The target is a thioredoxin-like protein: MSSEKIVFFDLPSKEPCVAWSLNPWKTRLLLNYKGLDYETKWIEYPDIKPTLQPHIEPNDTRWPYTIPAIKFPDGTWSQESRRIADLIEKRYPEPSAHLDSPYQSRIEEVVPRAFRPLMAIGLNQIPKRLLNPASVEYWMKDRTDIVGCDLAEHEAKNGGEAAFAAAAPALQEVTAMLKENPDGPFFSGKEVSYADFVWISTLYFFKRIGDDMYEGALNASGDRTVHEIILKAAEPWLKRGDR

The starting binder is a 126-residue nanobody (VHH): EVQLVESGGGVVQPGGSLRLSCAASGFTFSDYAMYWYRQAAGIERELIASINMTGSTDYVDSVKGRFTISRDNSENTMYLQMNSLRAEDTGLYYCAKAEDSLLLFFVRRLRDYLVWGQGTLVTVSS

A model of the two together, with the target as the first chain:
């Protein structure tokens, strides 16, 4: 019967192991929201390519093999969070994740603008706080190549209150988006959509990095209550992060 | 203004070699990862090789062992040495750079976030 389960490939943390990464949480929230029967296969960074390459065509990205990845019960493999979301919605349409929400393109545009300045902190702190030793070397090499200098030096120059100040305009945009339909906690009000999972994943990612990141982001958001409300509303789907 | 100018394309027989160059200007070349893409007729551009700021390289399987990407930061130039060429290597070869390395975490298609050269044609035929 294990061949009839979805296998979800996700990134582990240090013990106690709980899902932490932004893009995989989008898929995990979707799986939990739909009540799907899946098992998690935890994959350390150096093992991503050898695990996926025999089964999946590479993405046209810096990282041709990425997490999240999924294996469906029929033996079909897929990677990339939005491609996975489209496949899940098609195969398991109820309850709908409303992938055509008008908020979808809006939140996809805003999240990178909030993420970018905060990764001055995150790139240096994630390997220290969250990663197992097997992934630390991979992370340090790959992310140093991305920023072009030592990650601790990068944080020293660009982190702290300056990072939150730089993220504030994007965070305040999301605050305004959440206030557009105040009759419920989600962008469209009472009805949750995949656009909400994108933002919930971002908030939970900050929280997993640490209280300093999460509280700093909320303090910079202009109104922390709308973010606390959406995260609270997502609790039924967030409580399965360990299996 | 960012400019990327490819050269070195031409006609070659199967098993032959070519060396492509990409001359870069308008930015601090050594601060950016650089890419080679190719486009066969009727197909979208595909990534074939990359080189980062520290000199680390990566290749798609179809060219691994035959193609070598390199860079000379003092000349602001990237190269692609192509050996053991095959008919399926025929196409237009483009060099490219990313606009912002941290945005790479969010792109679904790298090509949508690149600055491109004009391309240089490689034809492998007898």
């Amino acid at each position: 019967m294990s061949s009839e389960k979805i296998v979800f490939f996700d990134l582990p943390s240090k013990e106690p192991c709980v899902a932490w990464s932004l893009n995989p949480w989008k898929t995990r929230l979707l799986l939990n929201y739909k009540g799907l029967d899946y098992e998690t296969k935890w994959i350390e960074y150096p093992d991503i390519k050898p695990t996926l390459q025999p089964h999946i065509e590479p993405n046209d990205t810096r990282w041709p093999y990425t997490i999240p990845a999924i294996k469906f019960p029929d033996g079909t493999w897929s990677q990339e969070s939005r491609r996975i979301a489209d496949l899940i919605e098609k195969r398991y349409p109820e309850p709908s994740a409303h992938l055509d929400s008008p908020y979808q393109s809006r939140i996809e545009e805003v999240v990178p603008r909030a993420f970018r300045p905060l990764m001055a902190i995150g790139l240096n702190q994630i390997p220290k706080r969250l990663l197992n030793p097997a992934s630390v070397e991979y992370w340090m090499k790959d992310r140093t190549d991305i920023v072009g200098c030592d990650l601790a030096e990068h944080e020293a120059k660009n982190g702290g209150e300056a990072a939150f100040a730089a993220a504030a305009p994007a965070l305040q945009e999301v605050t305004a988006m959440l206030k557009e339909n105040p009759d419920g906690p989600f962008f469209s009000g009472k009805e949750v959509s995949y656009a909400d999972f994108v933002w919930i994943s971002t908030l939970y990612f900050f929280k997993r990095i640490g209280d300093d990141m999460y509280e700093g982001a909320l303090n910079a958001s202009g109104d922390r209550t709308v973010h606390e409300i959406i995260l609270k509303a997502a609790e039924p789907w967030l409580k399965r992060g360990d299996r | 203004e960012v400019q990327l100018v490819e050269s070195g394309g031409g006609v070659v027989q199967p098993g032959g070699s070519l060396r492509l160059s990409c001359a870069a200007s308008g930015f601090t070349f050594s601060d950016y990862a650089m890419y080679w893409y190719r486009q066969a007729a009727g197909i979208e551009r595909e990534l074939i090789a990359s080189i980062n700021m520290t000199g680390s390289t990566d290749y798609v399987d179809s060219v691994k062992g035959r193609f070598t990407i390199s860079r000379d930061n003092s000349e602001n130039t990237m190269y692609l040495q192509m050996n053991s060429l095959r008919a399926e290597d025929t196409g237009l070869y483009y060099c490219a750079k990313a606009e912002d390395s941290l945005l790479l975490f969010f792109v679904r298609r790298l090509r949508d976030y690149l600055v491109w050269g004009q391309g240089t044609l490689v034809t492998v035929s007898s």

Numbering runs sequentially along each chain, with no antibody scheme. Each effect rests on how a structure prediction model rates the interface, so structures and outcomes alike are computed, not measured.

The site has a hydrophobic patch, including target Leu22, Trp63, Val111, Pro112 and Phe115, which the binder's CDR3 covers with Leu103 through Phe106. Around it, target Asp145 meets CDR2, while target Asp60, Glu80, Arg82 and Arg116 meet the rest of CDR3. Each mutant is compared with the parent sequence, meaning the best design up to that point.

## Mutant 1: N52Y

Asn52 in CDR2 lies against target Asp145 and hydrogen-bonds to it. With tyrosine here, computed binding goes up, and N52Y is carried forward. Tyr52 still touches Asp145 but also reaches target Arg62, adding packing and a hydrogen bond. Nearby, binder Thr54 gains contact with target Thr144, and binder Ser56 bonds to Asp145. The longer side chain probably helps by spanning two parts of the site.

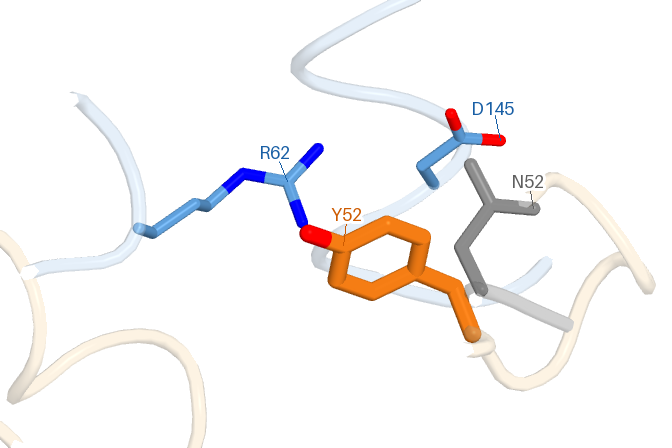
N52Y beside target Arg62 and Asp145, with the old side chain gray, the new one orange and target residues blue. The close-ups each come from a single predicted structure, whose polar contacts are dashed; the text follows the consensus of the predictions, so the two can differ.

## Mutant 2: Y52R

Arginine replaces the Tyr52 that spans target Arg62 and Asp145. The mutant comes out behind in the prediction. Arg52 forms a salt bridge with Asp145 but brings its positive charge close to Arg62, and binder Ser101 loses a hydrogen bond to the backbone of target Ile146. Repulsion plausibly outweighs the new ion pair.

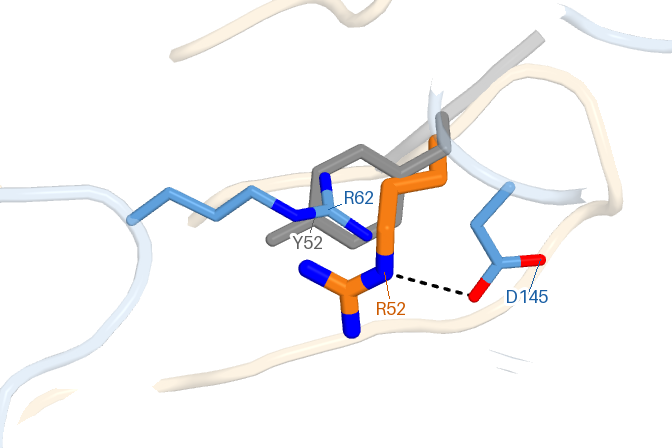
Y52R with target Arg62 and Asp145.

## Mutant 3: F106R

Phe106 in CDR3 nestles against target Leu22, Val111, Pro112 and Phe115. Arginine is predicted to diminish binding sharply. The complex cannot be placed reliably, so there are no new contacts to read, but burying a charge among nonpolar side chains is likely to be costly.

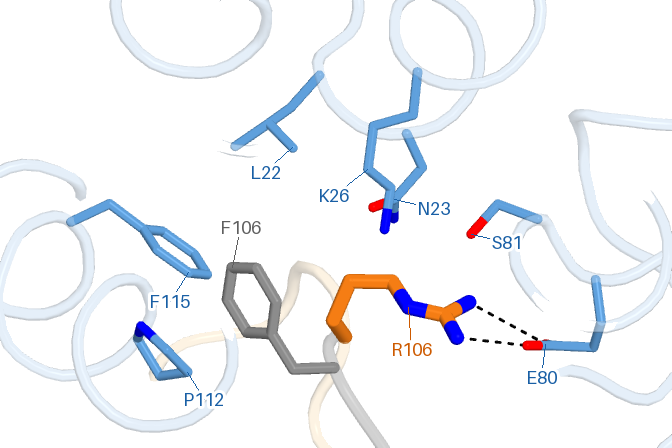
F106R among target residues including Leu22, Pro112 and Phe115.

## Mutant 4: S101Y

Ser101 in CDR3 touches target Ile146 and hydrogen-bonds to its backbone. Computed binding goes down with tyrosine. The ring rests on target Ile146 and Val147, but the hydrogen bond disappears, as does binder Phe105's contact with Ile146. Extra bulk seems a poor trade for a small, well-placed hydroxyl.

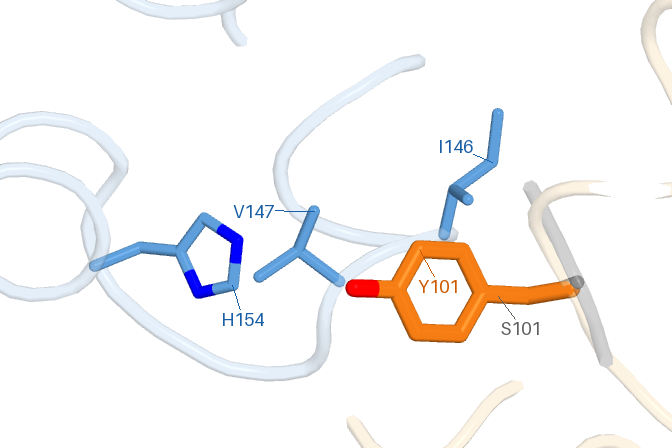
S101Y near target Ile146, Val147 and His154.

## Mutant 5: R108W

In the parent sequence, CDR3's Arg108 forms a salt bridge with target Glu80 and leans on target Arg82. The tryptophan mutant falls behind in the prediction. Trp108 touches Glu80 without any charge pairing and no longer meets Arg82. A rigid, largely nonpolar ring probably suits this charged edge poorly.

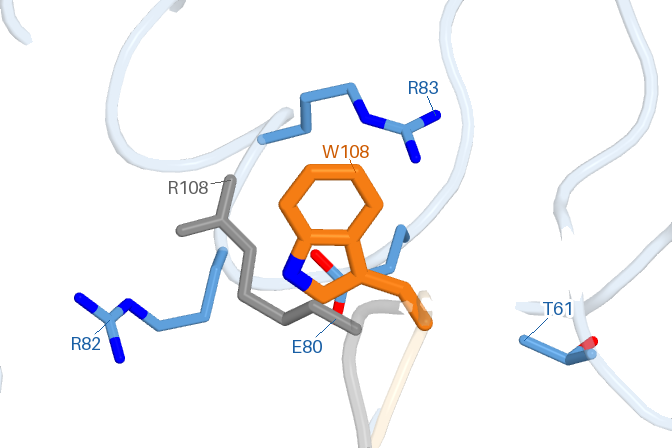
R108W with target Thr61, Glu80, Arg82 and Arg83.

## Mutant 6: R111K

Arg111 in CDR3 pairs with the negative charge of target Asp60. Lysine leaves computed binding about level, so arginine stays. Lys111 keeps the salt bridge, packs against Asp60 and hydrogen-bonds to it through its own backbone. Either positive side chain apparently serves.

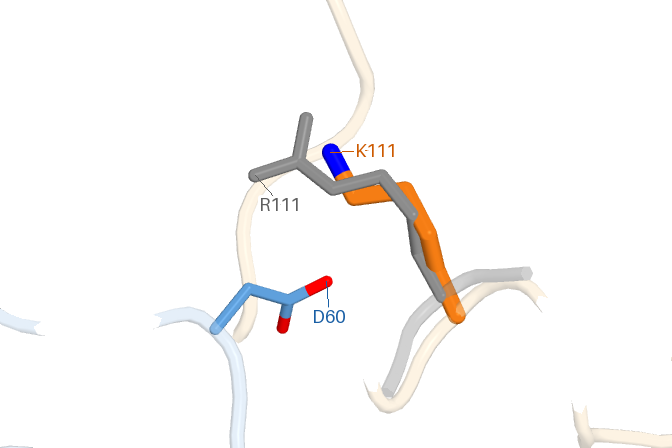
R111K next to target Asp60.

## Mutant 7: A33I

Ala33 in CDR1 has no consistent contact with the target. Isoleucine is predicted to boost binding, and A33I joins N52Y in the parent sequence. Ile33 makes no lasting contact either, and binder Phe105 loses touch with target Ile146, so the contacts do not explain the gain. The larger side chain might brace the neighbouring binder loops.

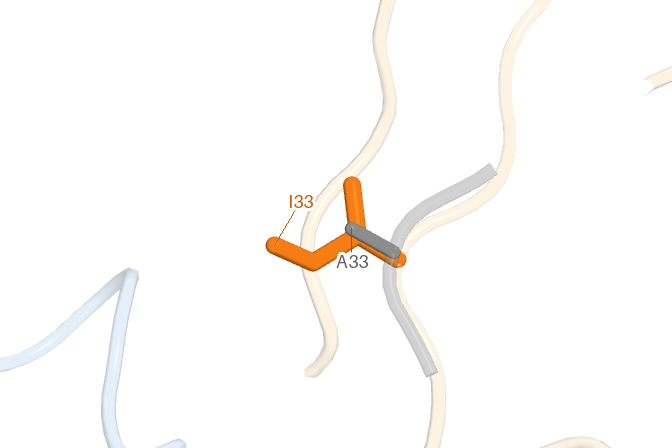
A33I, with no target residue near enough to draw.

## Mutant 8: Y52N

With Ile33 in place, this mutation removes the Tyr52 ring that contacts target Arg62 and Asp145. Computed binding goes down. Asn52 touches Asp145 and bonds to its backbone but falls short of Arg62. Binder Thr54 loses target Thr144, although binder Phe105 regains target Ile146. This supports the idea that tyrosine's reach matters.

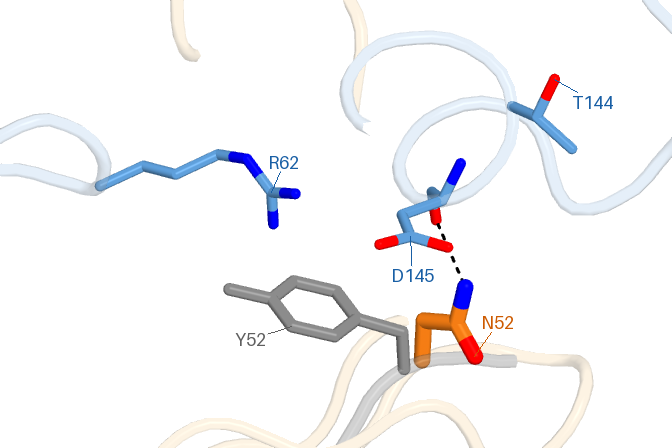
Y52N with target Arg62, Thr144 and Asp145.

## Mutant 9: F106L

Binder Phe106 now sits against target Val111, Pro112 and Phe115. Leucine comes out behind in the prediction, even though it touches the same residues and binder Phe105 picks up target Leu123 and Ile146. Hydrophobicity alone seems insufficient: the broad aromatic ring probably fills the space more completely.

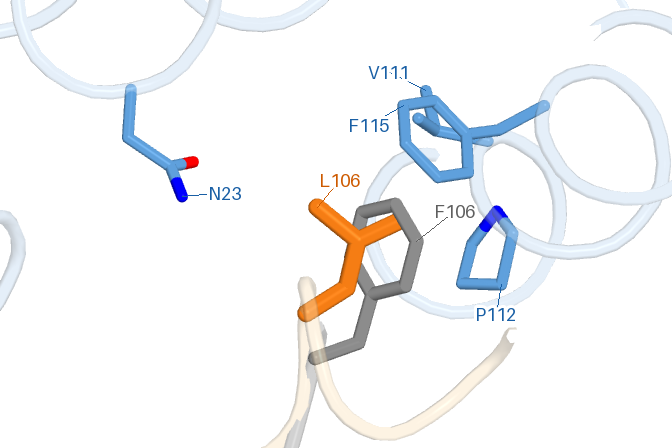
F106L beside target Asn23, Val111, Pro112 and Phe115.

## Mutant 10: M53W

Met53 in CDR2 rests on target Gly148. With tryptophan, computed binding goes down steeply, and no dependable binding arrangement emerges. Packing on glycine means lying close to the target backbone, where a flexible methionine may fit and a bulky indole may not.

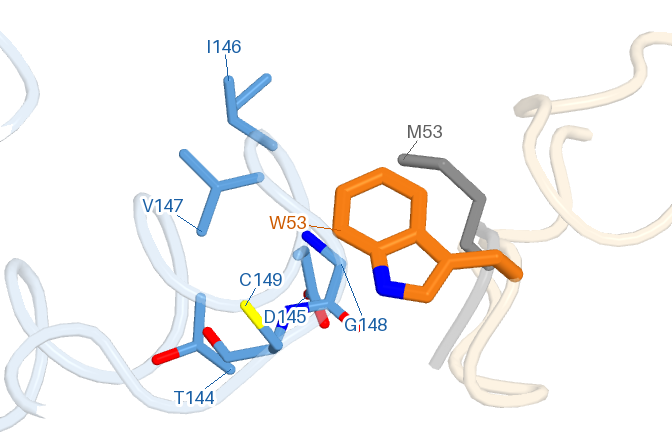
M53W laid onto the parent sequence's pose, with target Thr144 through Cys149.

## Mutant 11: V107L

Val107 in CDR3 only grazes target Thr61. Leucine makes essentially no difference to predicted binding and is not kept. Its contact with Thr61 is just as marginal, suggesting that the extra carbon has little to engage.

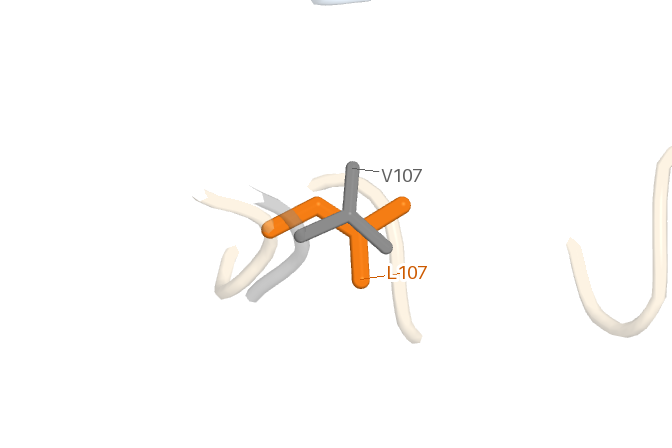
V107L, with no target residue close enough to show.

## Mutant 12: F106V

Valine takes the place of binder Phe106 against target Val111, Pro112 and Phe115. This mutant comes out far behind in the prediction. Val106 reaches only Pro112, and binder Phe105's regained contact with target Ile146 does not compensate. Together with leucine, this suggests that the penalty grows as the hydrophobic side chain shrinks.

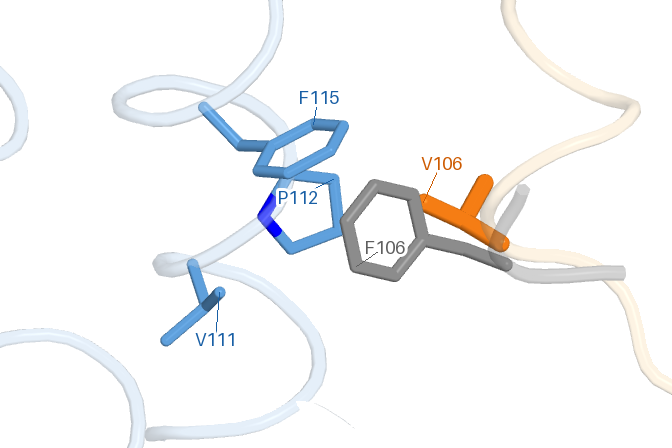
F106V with target Val111, Pro112 and Phe115.

## Mutant 13: L110N

Leu110 in CDR3 lies along target Asp60 and Thr61, sharing a backbone-to-backbone hydrogen bond with Asp60. Asparagine is predicted to diminish binding. All those contacts persist, so they offer no explanation. Possibly leucine shields the backbone bond from water better than a polar amide does.

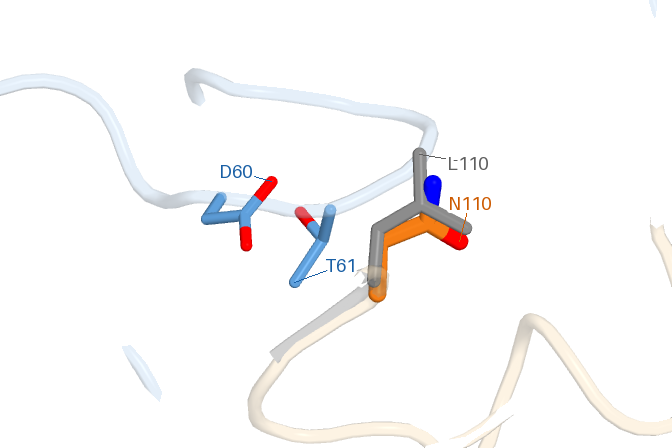
L110N alongside target Asp60 and Thr61.

## Mutant 14: R108Q

In the current parent sequence, binder Arg108 only packs against target Arg82. Computed binding holds about steady with glutamine, and arginine is retained. Gln108 instead touches target Glu80 and hydrogen-bonds to it. Given the tryptophan result, flexibility and polarity seem more important here than positive charge.

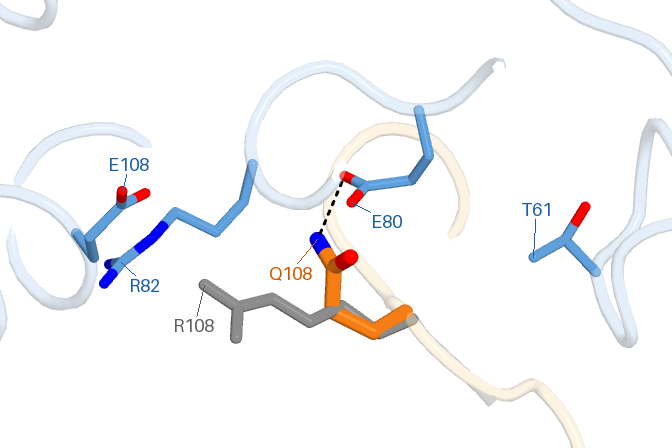
R108Q with target Thr61, Glu80, Arg82 and Glu108.

## Mutant 15: A98D

Ala98, at the base of CDR3, makes no persistent target contact. The aspartate mutant comes out ahead in the prediction and becomes the parent sequence. Asp98 also stays off the target, but binder Tyr37 now packs against target Asp60, and binder Leu103 against target Arg116. An indirect effect on the shape of CDR3 is plausible, though unproven.

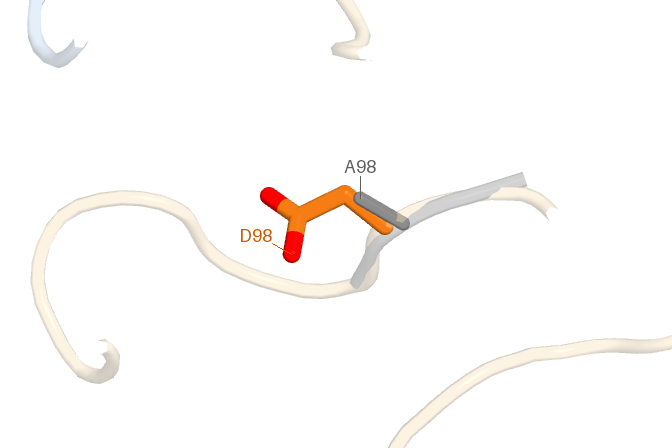
A98D, with no target residue within drawing distance.

## Mutant 16: Y52N

Binder Tyr52, still contacting target Arg62 and Asp145, returns to asparagine, now with both Ile33 and Asp98 present. Computed binding goes down by a large margin. Asn52 touches Asp145 and bonds to its backbone, but misses Arg62. Binder Thr54 loses its contacts with target Thr144 and Asp145, and framework Asp61 its hydrogen bond to target Gln53, while binder Met53 gains target Val147. Tyrosine appears to help seat this whole stretch.

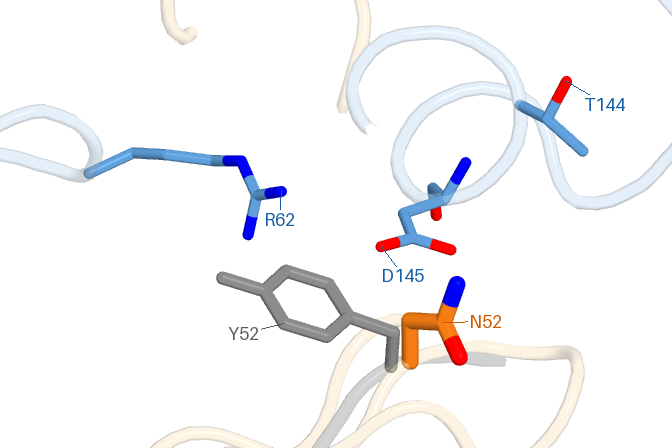
Y52N beside target Arg62, Thr144 and Asp145.

## Mutant 17: S101Y

Binder Ser101 still touches target Ile146 and bonds to its backbone. In this background, tyrosine is predicted to diminish binding greatly. Tyr101 again trades the hydrogen bond for packing against target Ile146 and Val147, and binder Leu103 loses target Arg116. The ring may push CDR3 out of its preferred position.

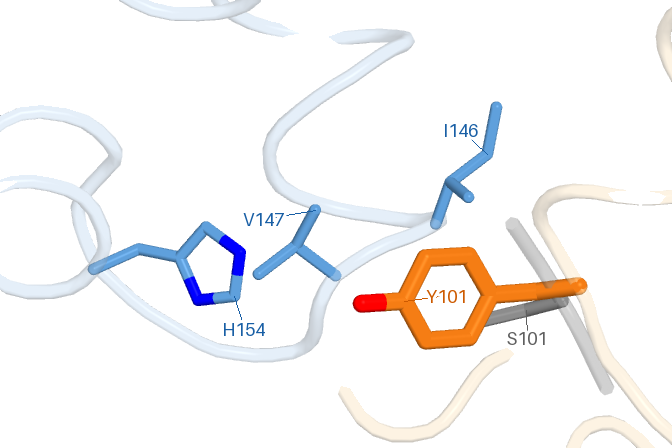
S101Y with target Ile146, Val147 and His154.

## What the predictions favor

The best design is A33I+N52Y+A98D, which comes out far ahead of the start in the prediction, with an interface modelled at moderate confidence.

Its sequence is: EVQLVESGGGVVQPGGSLRLSCAASGFTFSDYIMYWYRQAAGIERELIASIYMTGSTDYVDSVKGRFTISRDNSENTMYLQMNSLRAEDTGLYYCAKDEDSLLLFFVRRLRDYLVWGQGTLVTVSS

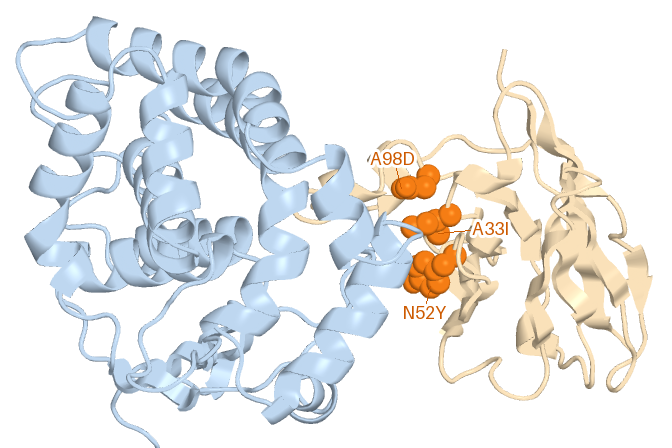
The whole final complex, with the target pale blue, the binder pale orange and side chains that differ from the start as orange spheres.

The predictions favor a hydrophobic CDR3 center. Binder Phe105 lies against target Trp63, Phe115 and Arg143, while position 106 does best with phenylalanine against target Leu22, Val111, Pro112 and Phe115. Around this center, binder Asp100 pairs with target Arg116, and arginine or lysine at 111 pairs with target Asp60. Leucine is preferred to asparagine at 110, and a small serine at 101 reaches the backbone of target Ile146.

In CDR2, they favor a neutral tyrosine at 52 spanning target Arg62 and Asp145, with a flexible methionine at 53. Binder Ile33 and Asp98 help without consistently touching the target. Position 107 tolerates valine or leucine, and 108 arginine or glutamine.

The changes to avoid, by these predictions, are arginine or smaller side chains at 106, arginine or asparagine at 52, and bulky aromatics at 53, 101 and 108.